Side-chain replacements in a minibinder against ribosomal protein bS6

The target is the bacterial small ribosomal subunit protein bS6: MRSYETMYVLSPDLNEEERKGLIERFKNLIVERGGEITNFDEWGKRKLAYPIQKKSEGYYVLMNFNSSPDVSRELERVYRITDGVLRYLIIRTDD

The starting design is a helical minibinder of 65 residues: GPISRDELDIALDRMLELGTEYQEARRAGDRRAKRRVARELRRLFRRYGRDLPKPKRLFEKLIRQ

A model of the two together, with the target as the first chain:
């Protein structure tokens, strides 16, 4: 088990139901594969320095979790292919 | 003067973008790009880090790897 911190930025055009759906999808991905969410903090809408996909704002979410490296890699893969995710970063924090 | 919410939001987004660039440079073995990006990230962190909510640990851990 390793410790991770991730921040991801969701499209501001998602309605509340769609946004909650994505957030739950990412949490469930971790938990269903044996990981544990250790902190979760929605920062909300914030301005972007430059437009991403023609968006000038994004919805920021900070999440800490424990998992195997395989789960962290799968989360990154899912972030990358999910249209509603504008930006993401995952950092290992237990080293 | 005091740092506005808009300025902090813009700084945060730039730091996230630089964090992604840092990881890409690490993966590519591009030490010059990694060092350049780390320098810019440290500069932003020094200027804005105390005024941002909690992501300072994320960026500190990144550039120490």
């Amino acid at each position: 088990m390793r410790s991770y911190e991730t921040m991801y930025v969701l499209s501001p055009d998602l309605n509340e139901e769609e946004r909650k759906g994505l957030i739950e999808r990412f949490k469930n991905l971790i938990v269903e594969r044996g990981g544990e969410i250790t902190n979760f903090d929605e920062w909300g809408k914030r301005k972007l320095a430059y437009p991403i996909q023609k968006k000038s704002e994004g919805y920021y979410v900070l999440m800490n979790f424990n998992s195997s490296p395989d789960v962290s890699r799968e989360l990154e893969r899912v972030y990358r292919i999910t249209d509603g995710v504008l930006r993401y970063l995952i950092i290992r924090t237990d080293d | 003067g005091p740092i506005s919410r808009d300025e902090l939001d813009i700084a945060l987004d730039r730091m996230l973008e630089l964090g992604t660039e840092y990881q890409e440079a690490r993966r590519a073995g591009d030490r010059r790009a990694k060092r350049r990006v780390a320098r810019e990230l440290r500069r932003l962190f020094r200027r804005y880090g105390r005024d941002l909510p909690k992501p300072k640990r994320l960026f500190e851990k990144l550039i120490r790897q």

All structures and binding effects here are inferred by computation, and none has been measured.

The site is mostly a face of the target's beta sheet, where M7, W43, Y60, L89 and I91 offer nonpolar surface among the charged E5, R46, K47 and R87. A target loop carrying L48 and A49 lies alongside. The binder lays helix 1 along this loop and across to L89, while helix 3 spans the target from W43 to I91. Every replacement is in the binder and is made on the current lead, initially the starting design.

The first step is K61E. The helix 3 lysine rests against target I91 and hydrogen-bonds to the backbone of T93. What K61E does in the model, basically, is leave binding as it was, so it is not kept. The glutamate simply lies against T93, which suggests that neither the positive charge nor the hydrogen bond is worth much here.

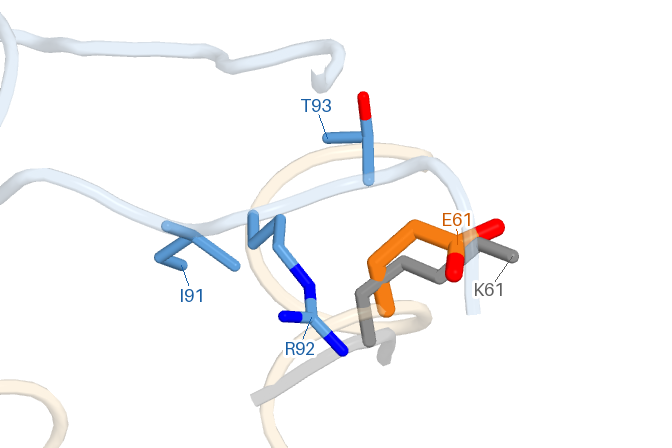
K61E near target I91, R92 and T93, with the old side chain gray, the new one orange and target residues blue. Here and below, any dashes link polar atoms that lie close in one sampled model; the description keeps to bonds found in a majority of the models.

Next come D9Y and I10F in helix 1. D9 lies against target R46 and K47, forming a salt bridge with the first and a hydrogen bond to the backbone of the second, while I10 touches target A49. On this prediction, the pair would make binding far weaker, and it is dropped. The binder cannot be placed reliably. Losing the aspartate's polar contacts and crowding the site with two rings are both plausible causes.

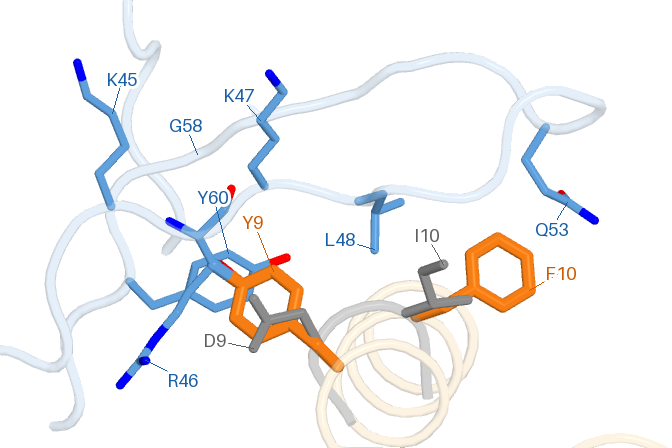
D9Y and I10F with target residues including R46, K47, L48 and Y60.

D13P replaces an aspartate that sits against target L48 and A49, hydrogen-bonds to Y60 and the A49 backbone, and pairs with R87. The variant is predicted to be a worse binder than the current lead and is set aside. Its position on the target is uncertain, but proline lacks an amide hydrogen and may distort helix 1 just where it meets the loop.

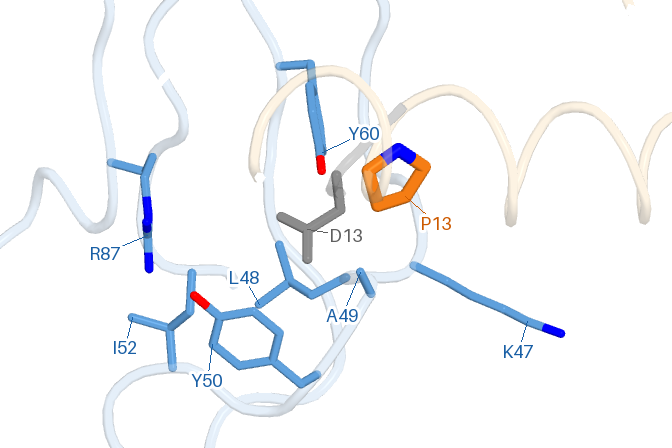
D13P with target residues including L48, A49, Y60 and R87.

G19Y and R57K alter two marginal contacts, since G19 only grazes target L89 and R57 hardly reaches target E5. Their computed effect is to reduce binding, so neither is kept. No dependable arrangement of the complex emerges. A tyrosine may not fit where glycine sat, though this step cannot separate the two replacements.

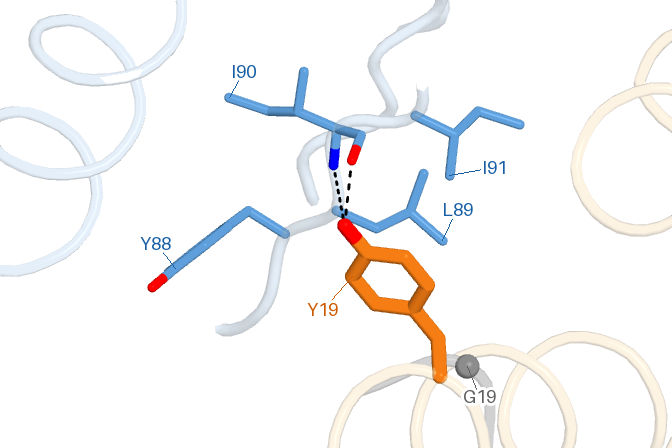
G19Y beside target Y88, L89, I90 and I91.

L12A comes with K61F. L12 lies against the rings of target W43 and Y60, and K61 meets target I91 and T93. In the model, the pair would make binding weaker, and the lead stands. The pose is too uncertain to read, but alanine presumably leaves those rings less well covered. The phenylalanine may have its own cost.

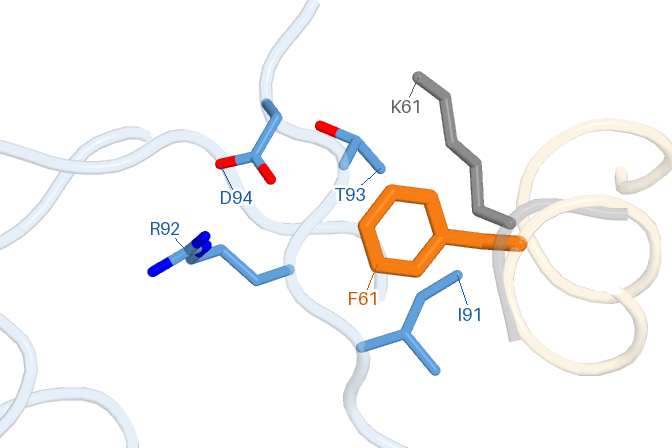
K61F beside target I91, R92, T93 and D94.

D6Y and E17Q remove two negative charges. D6 forms a salt bridge with target K47, and E17 leans on target R87. This variant is predicted to bind about as well as the current lead and is not adopted. Y6 still touches K47 and Q17 still touches R87, although the salt bridge goes, as does the hydrogen bond from binder D13 to target Y60. Those polar contacts seem dispensable in this setting.

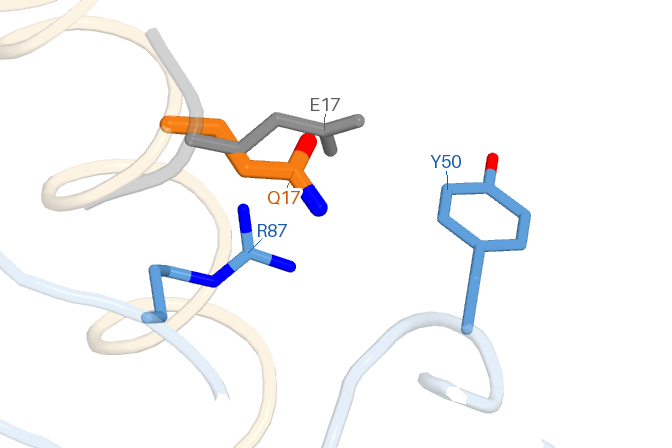
E17Q beside target Y50 and R87.

The next step combines D6F, at the same K47 salt bridge, with L62R, where the binder's leucine rests on target I91. What the pair does in the prediction is reduce binding sharply, and it is discarded without a trustworthy pose. Since position 6 has just tolerated a ring, I suspect the charged arginine against nonpolar I91, but that replacement is not tested alone.

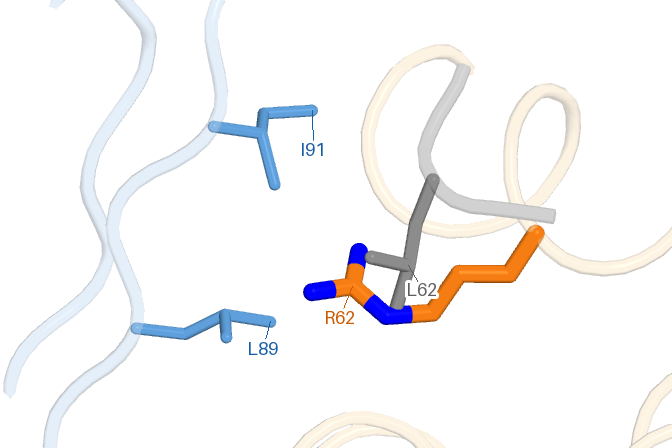
Binder L62R beside target L89 and I91.

L16F changes a helix 1 leucine that sits among target M7, Y60, R87 and L89. On this prediction, it would make binding far stronger, and the variant becomes the current lead. The ring keeps those neighbors and also reaches target V9 and Y88, so it probably fills a hollow that leucine only partly occupies.

The surroundings adjust too. Binder K54 takes over from P53 against target W43, binder F59 meets I91, and binder L58 leaves L89. Binder D13 loses its hydrogen bond to Y60 and gains one from its backbone to R87.

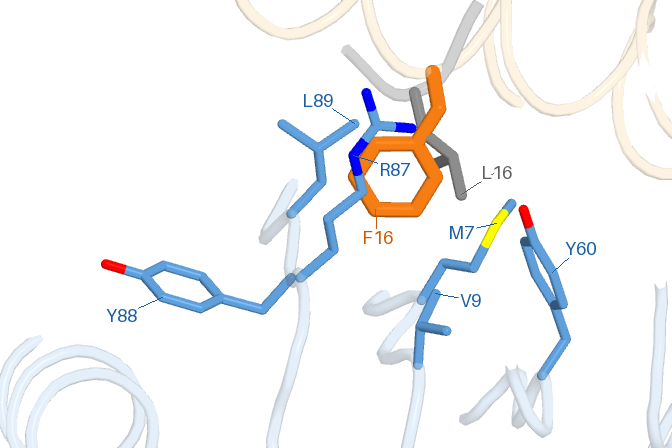
L16F among target M7, V9, Y60, R87, Y88 and L89.

With F16 in place, R27K and L58A follow. R27 now only brushes target E76, whereas L58 lies on target E5, M7 and I91. The variant is computed to be a far worse binder than the current lead and is dropped. K27 remains marginal. A58 keeps E5 and I91, hydrogen-bonding to E5 through its backbone, but no longer reaches M7. Helix 1 gains contacts with target W43, I91 and D95 while losing some with R46, K47 and A49. A gap beneath helix 3 could explain the shift, though both replacements may contribute.

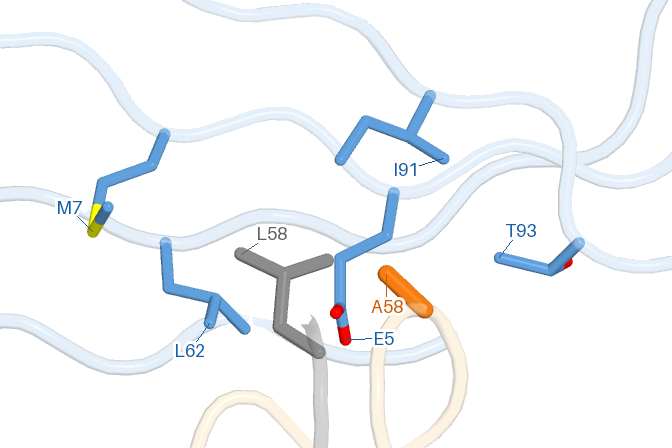
L58A with target E5, M7, L62, I91 and T93.

P55A and Q65F change a proline lying on target W43 and the terminal glutamine, which hydrogen-bonds to the backbone of target R92. Together they leave modelled binding essentially as it was, so the lead is unchanged. A55 still meets W43, while F65 only skims target R92 and D94. The D13 backbone bond to target R87 and the F59 contact with target I91 disappear, apparently at little net cost.

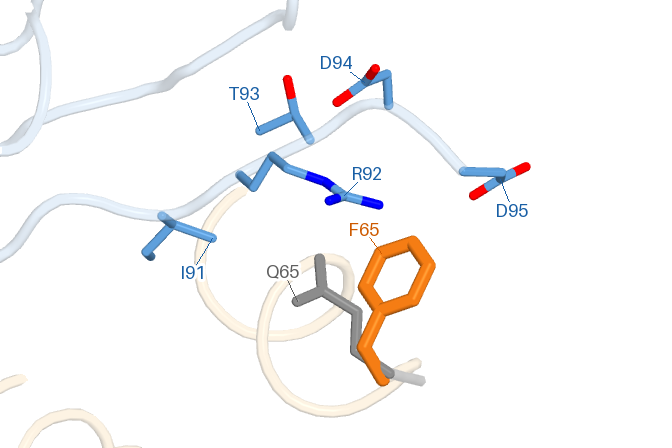
Q65F beside the target stretch from I91 to D95.

E17P is paired with L58I. Here E17 has only a glancing contact with target R87, and L58 covers target E5, M7 and I91. The prediction is that binding would be much weaker, and neither is kept. P17 lies against R87, and I58 keeps E5 and M7 but exchanges I91 for target L62. Binder F59 also leaves I91, and D6 loses its packing against K47, although some contacts form elsewhere. Proline within a helix and a beta-branched residue at 58 could each disturb the fit.

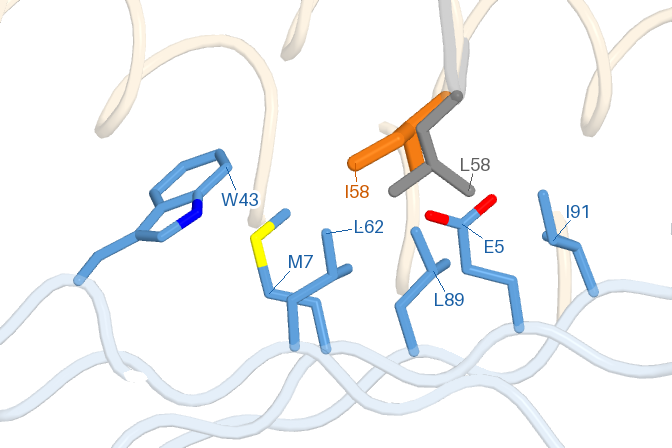
L58I with target E5, M7, W43, L62, L89 and I91.

D13S and T20I come next. D13 holds the target's L48 and A49 loop and pairs with R87, while T20 scarcely reaches target L89. The variant is predicted to be a far better binder than the current lead, and both replacements are carried forward. S13 keeps the loop packing and the A49 backbone hydrogen bond but gives up the links to R87. I20 lies across target R87 and L89, and binder E17 and Q23 settle against those two residues, respectively. A small polar residue probably suffices at the loop while isoleucine extends the nonpolar patch beside F16, but the credit belongs to the pair.

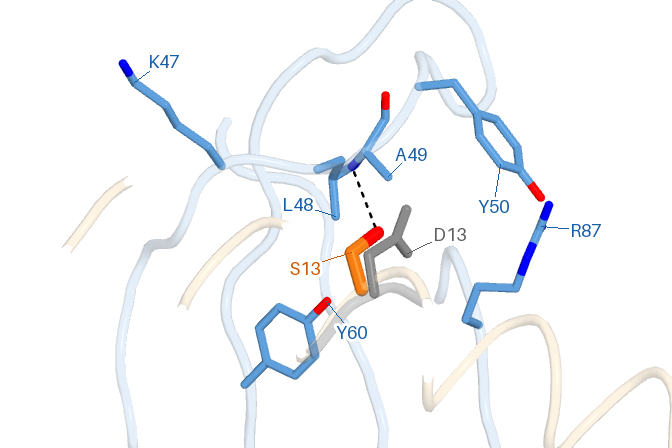
D13S with target residues including L48, A49, Y60 and R87.

I10V and R14G trim two side chains that both rest on target A49. Their computed effect is basically to leave binding alone, and they are not retained. V10 keeps the contact and G14 nearly loses it, so the long arginine seems to contribute little.

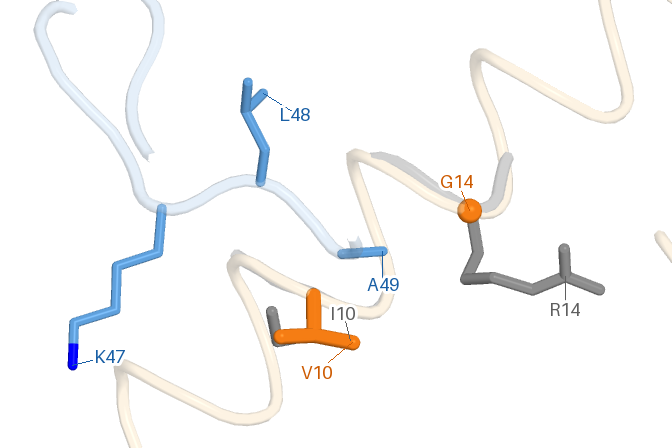
I10V and R14G beside target K47, L48 and A49.

I10L then changes only the isoleucine on target A49. On this prediction, binding would be about the same, and the lead stays. Leucine touches target K47 as well as A49, and binder K61 forms a salt bridge with target E5. Position 10 appears indifferent to the exact shape of a modest aliphatic side chain.

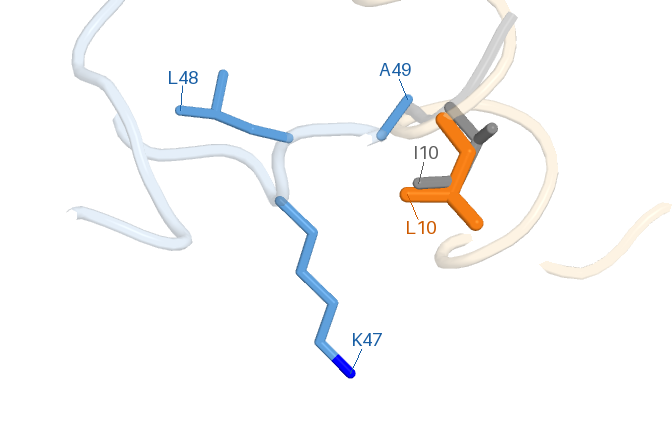
I10L beside target K47, L48 and A49.

R57K now appears alone, in a lead where R57 forms a salt bridge with target E5. The variant is expected to be about as good a binder as the current lead and is not taken up. K57 makes no lasting contact, but binder K61 pairs with E5 and may compensate. This points toward G19Y as the trouble in the earlier pairing, although the lead has changed since.

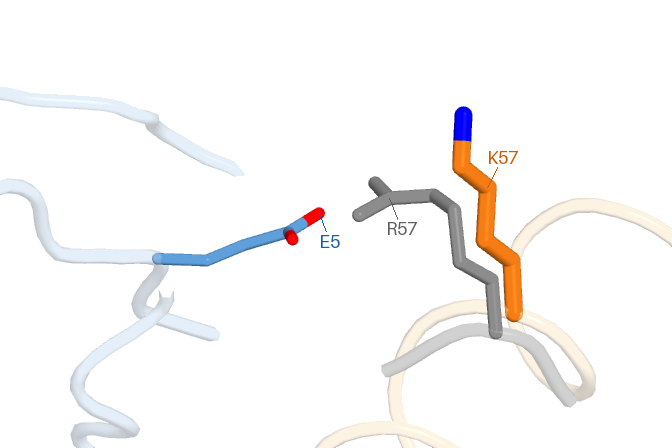
R57K beside target E5.

R5Q and I20V change an arginine close to the like-charged target R46 and the isoleucine spanning target R87 and L89. What they do in the model is reduce binding, so both are dropped. Q5 only grazes R46, and V20 keeps L89 but loses R87. In helix 3, K54 lets go of target D41 and W43 and F59 leaves L89, while P53 and P55 pick up contacts. Reduced coverage at position 20 may outweigh any relief of charge repulsion, though neither replacement is isolated.

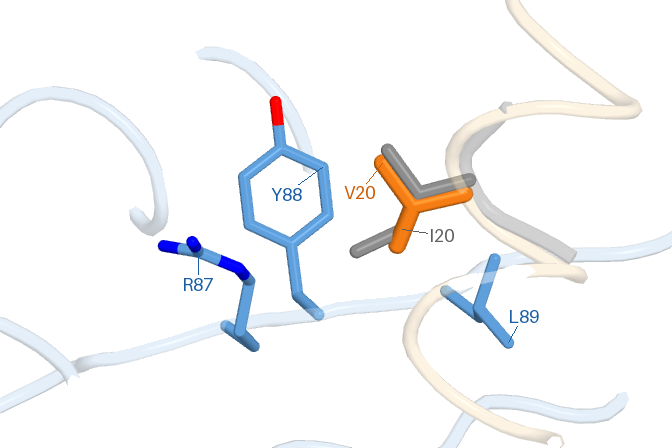
I20V beside target R87, Y88 and L89.

P55A returns with L58F. P55 rests on target W43, and L58 on target E5, M7 and I91. On this prediction, the pair would make binding stronger, and the variant becomes the current lead. A55 stays on W43, and F58 keeps the leucine's neighbors while adding target T6, L62 and L89. Binder F59 reaches M7, binder L62 reaches L89, and K61 pairs with E5. Binder R5 also no longer crowds the charge of R46. The broader ring is the likelier cause, since the earlier pair containing P55A made little difference, but alanine may help it settle.

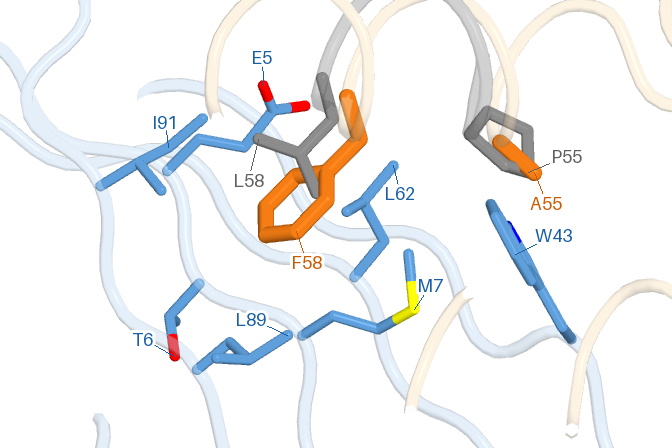
L58F and P55A with target E5, T6, M7, W43, L62, L89 and I91.

S4T and D51Q change a loop residue and a helix 2 residue, neither in regular contact with the target. The variant is predicted to bind about as well as the current lead and is not kept. Neither new side chain engages the target, which probably explains the result.

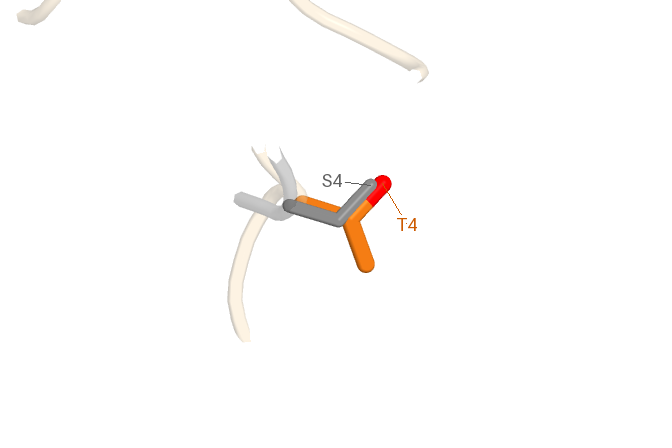
S4T, with no target residue near enough to be drawn.

The best design in the series carries D13S, L16F, T20I, P55A and L58F. It is predicted to bind far better than the start, and its interface is modelled with confidence.

Its sequence is: GPISRDELDIALSRMFELGIEYQEARRAGDRRAKRRVARELRRLFRRYGRDLPKAKRFFEKLIRQ

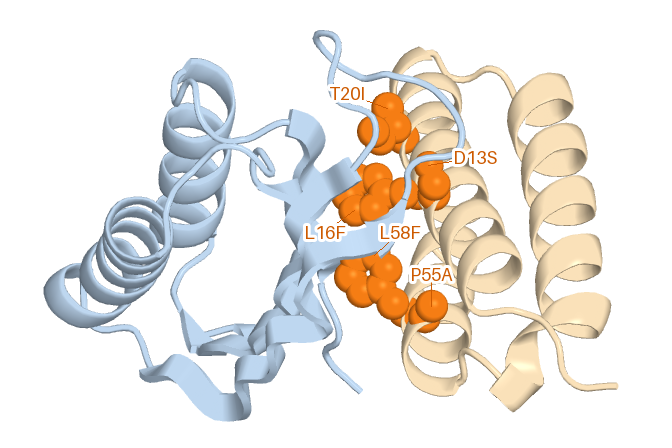
The whole final complex, with the target pale blue, the binder pale orange and side chains that differ from the start as orange spheres.

For this target, the predictions favor broad nonpolar coverage of the sheet. The clearest case is phenylalanine at binder position 16, reaching target M7, V9, Y60 and L89. Paired replacements also support phenylalanine at 58 over M7, L89 and I91, isoleucine at 20 across R87 and L89, and a small hydrogen-bonding residue at 13 against the A49 backbone. Around these, the favored design keeps binder L12 on target W43 and Y60, binder L62 on L89 and I91, and binder D9 at R46 and the K47 backbone.

The predictions allow some latitude at binder positions 6, 10, 14, 57, 61 and 65. They disfavor proline at 13 and, with the caution due to paired changes, proline at 17, smaller side chains at 12 or 20, alanine or isoleucine at 58, rings at 9 and 10 together or at 19, and arginine at 62.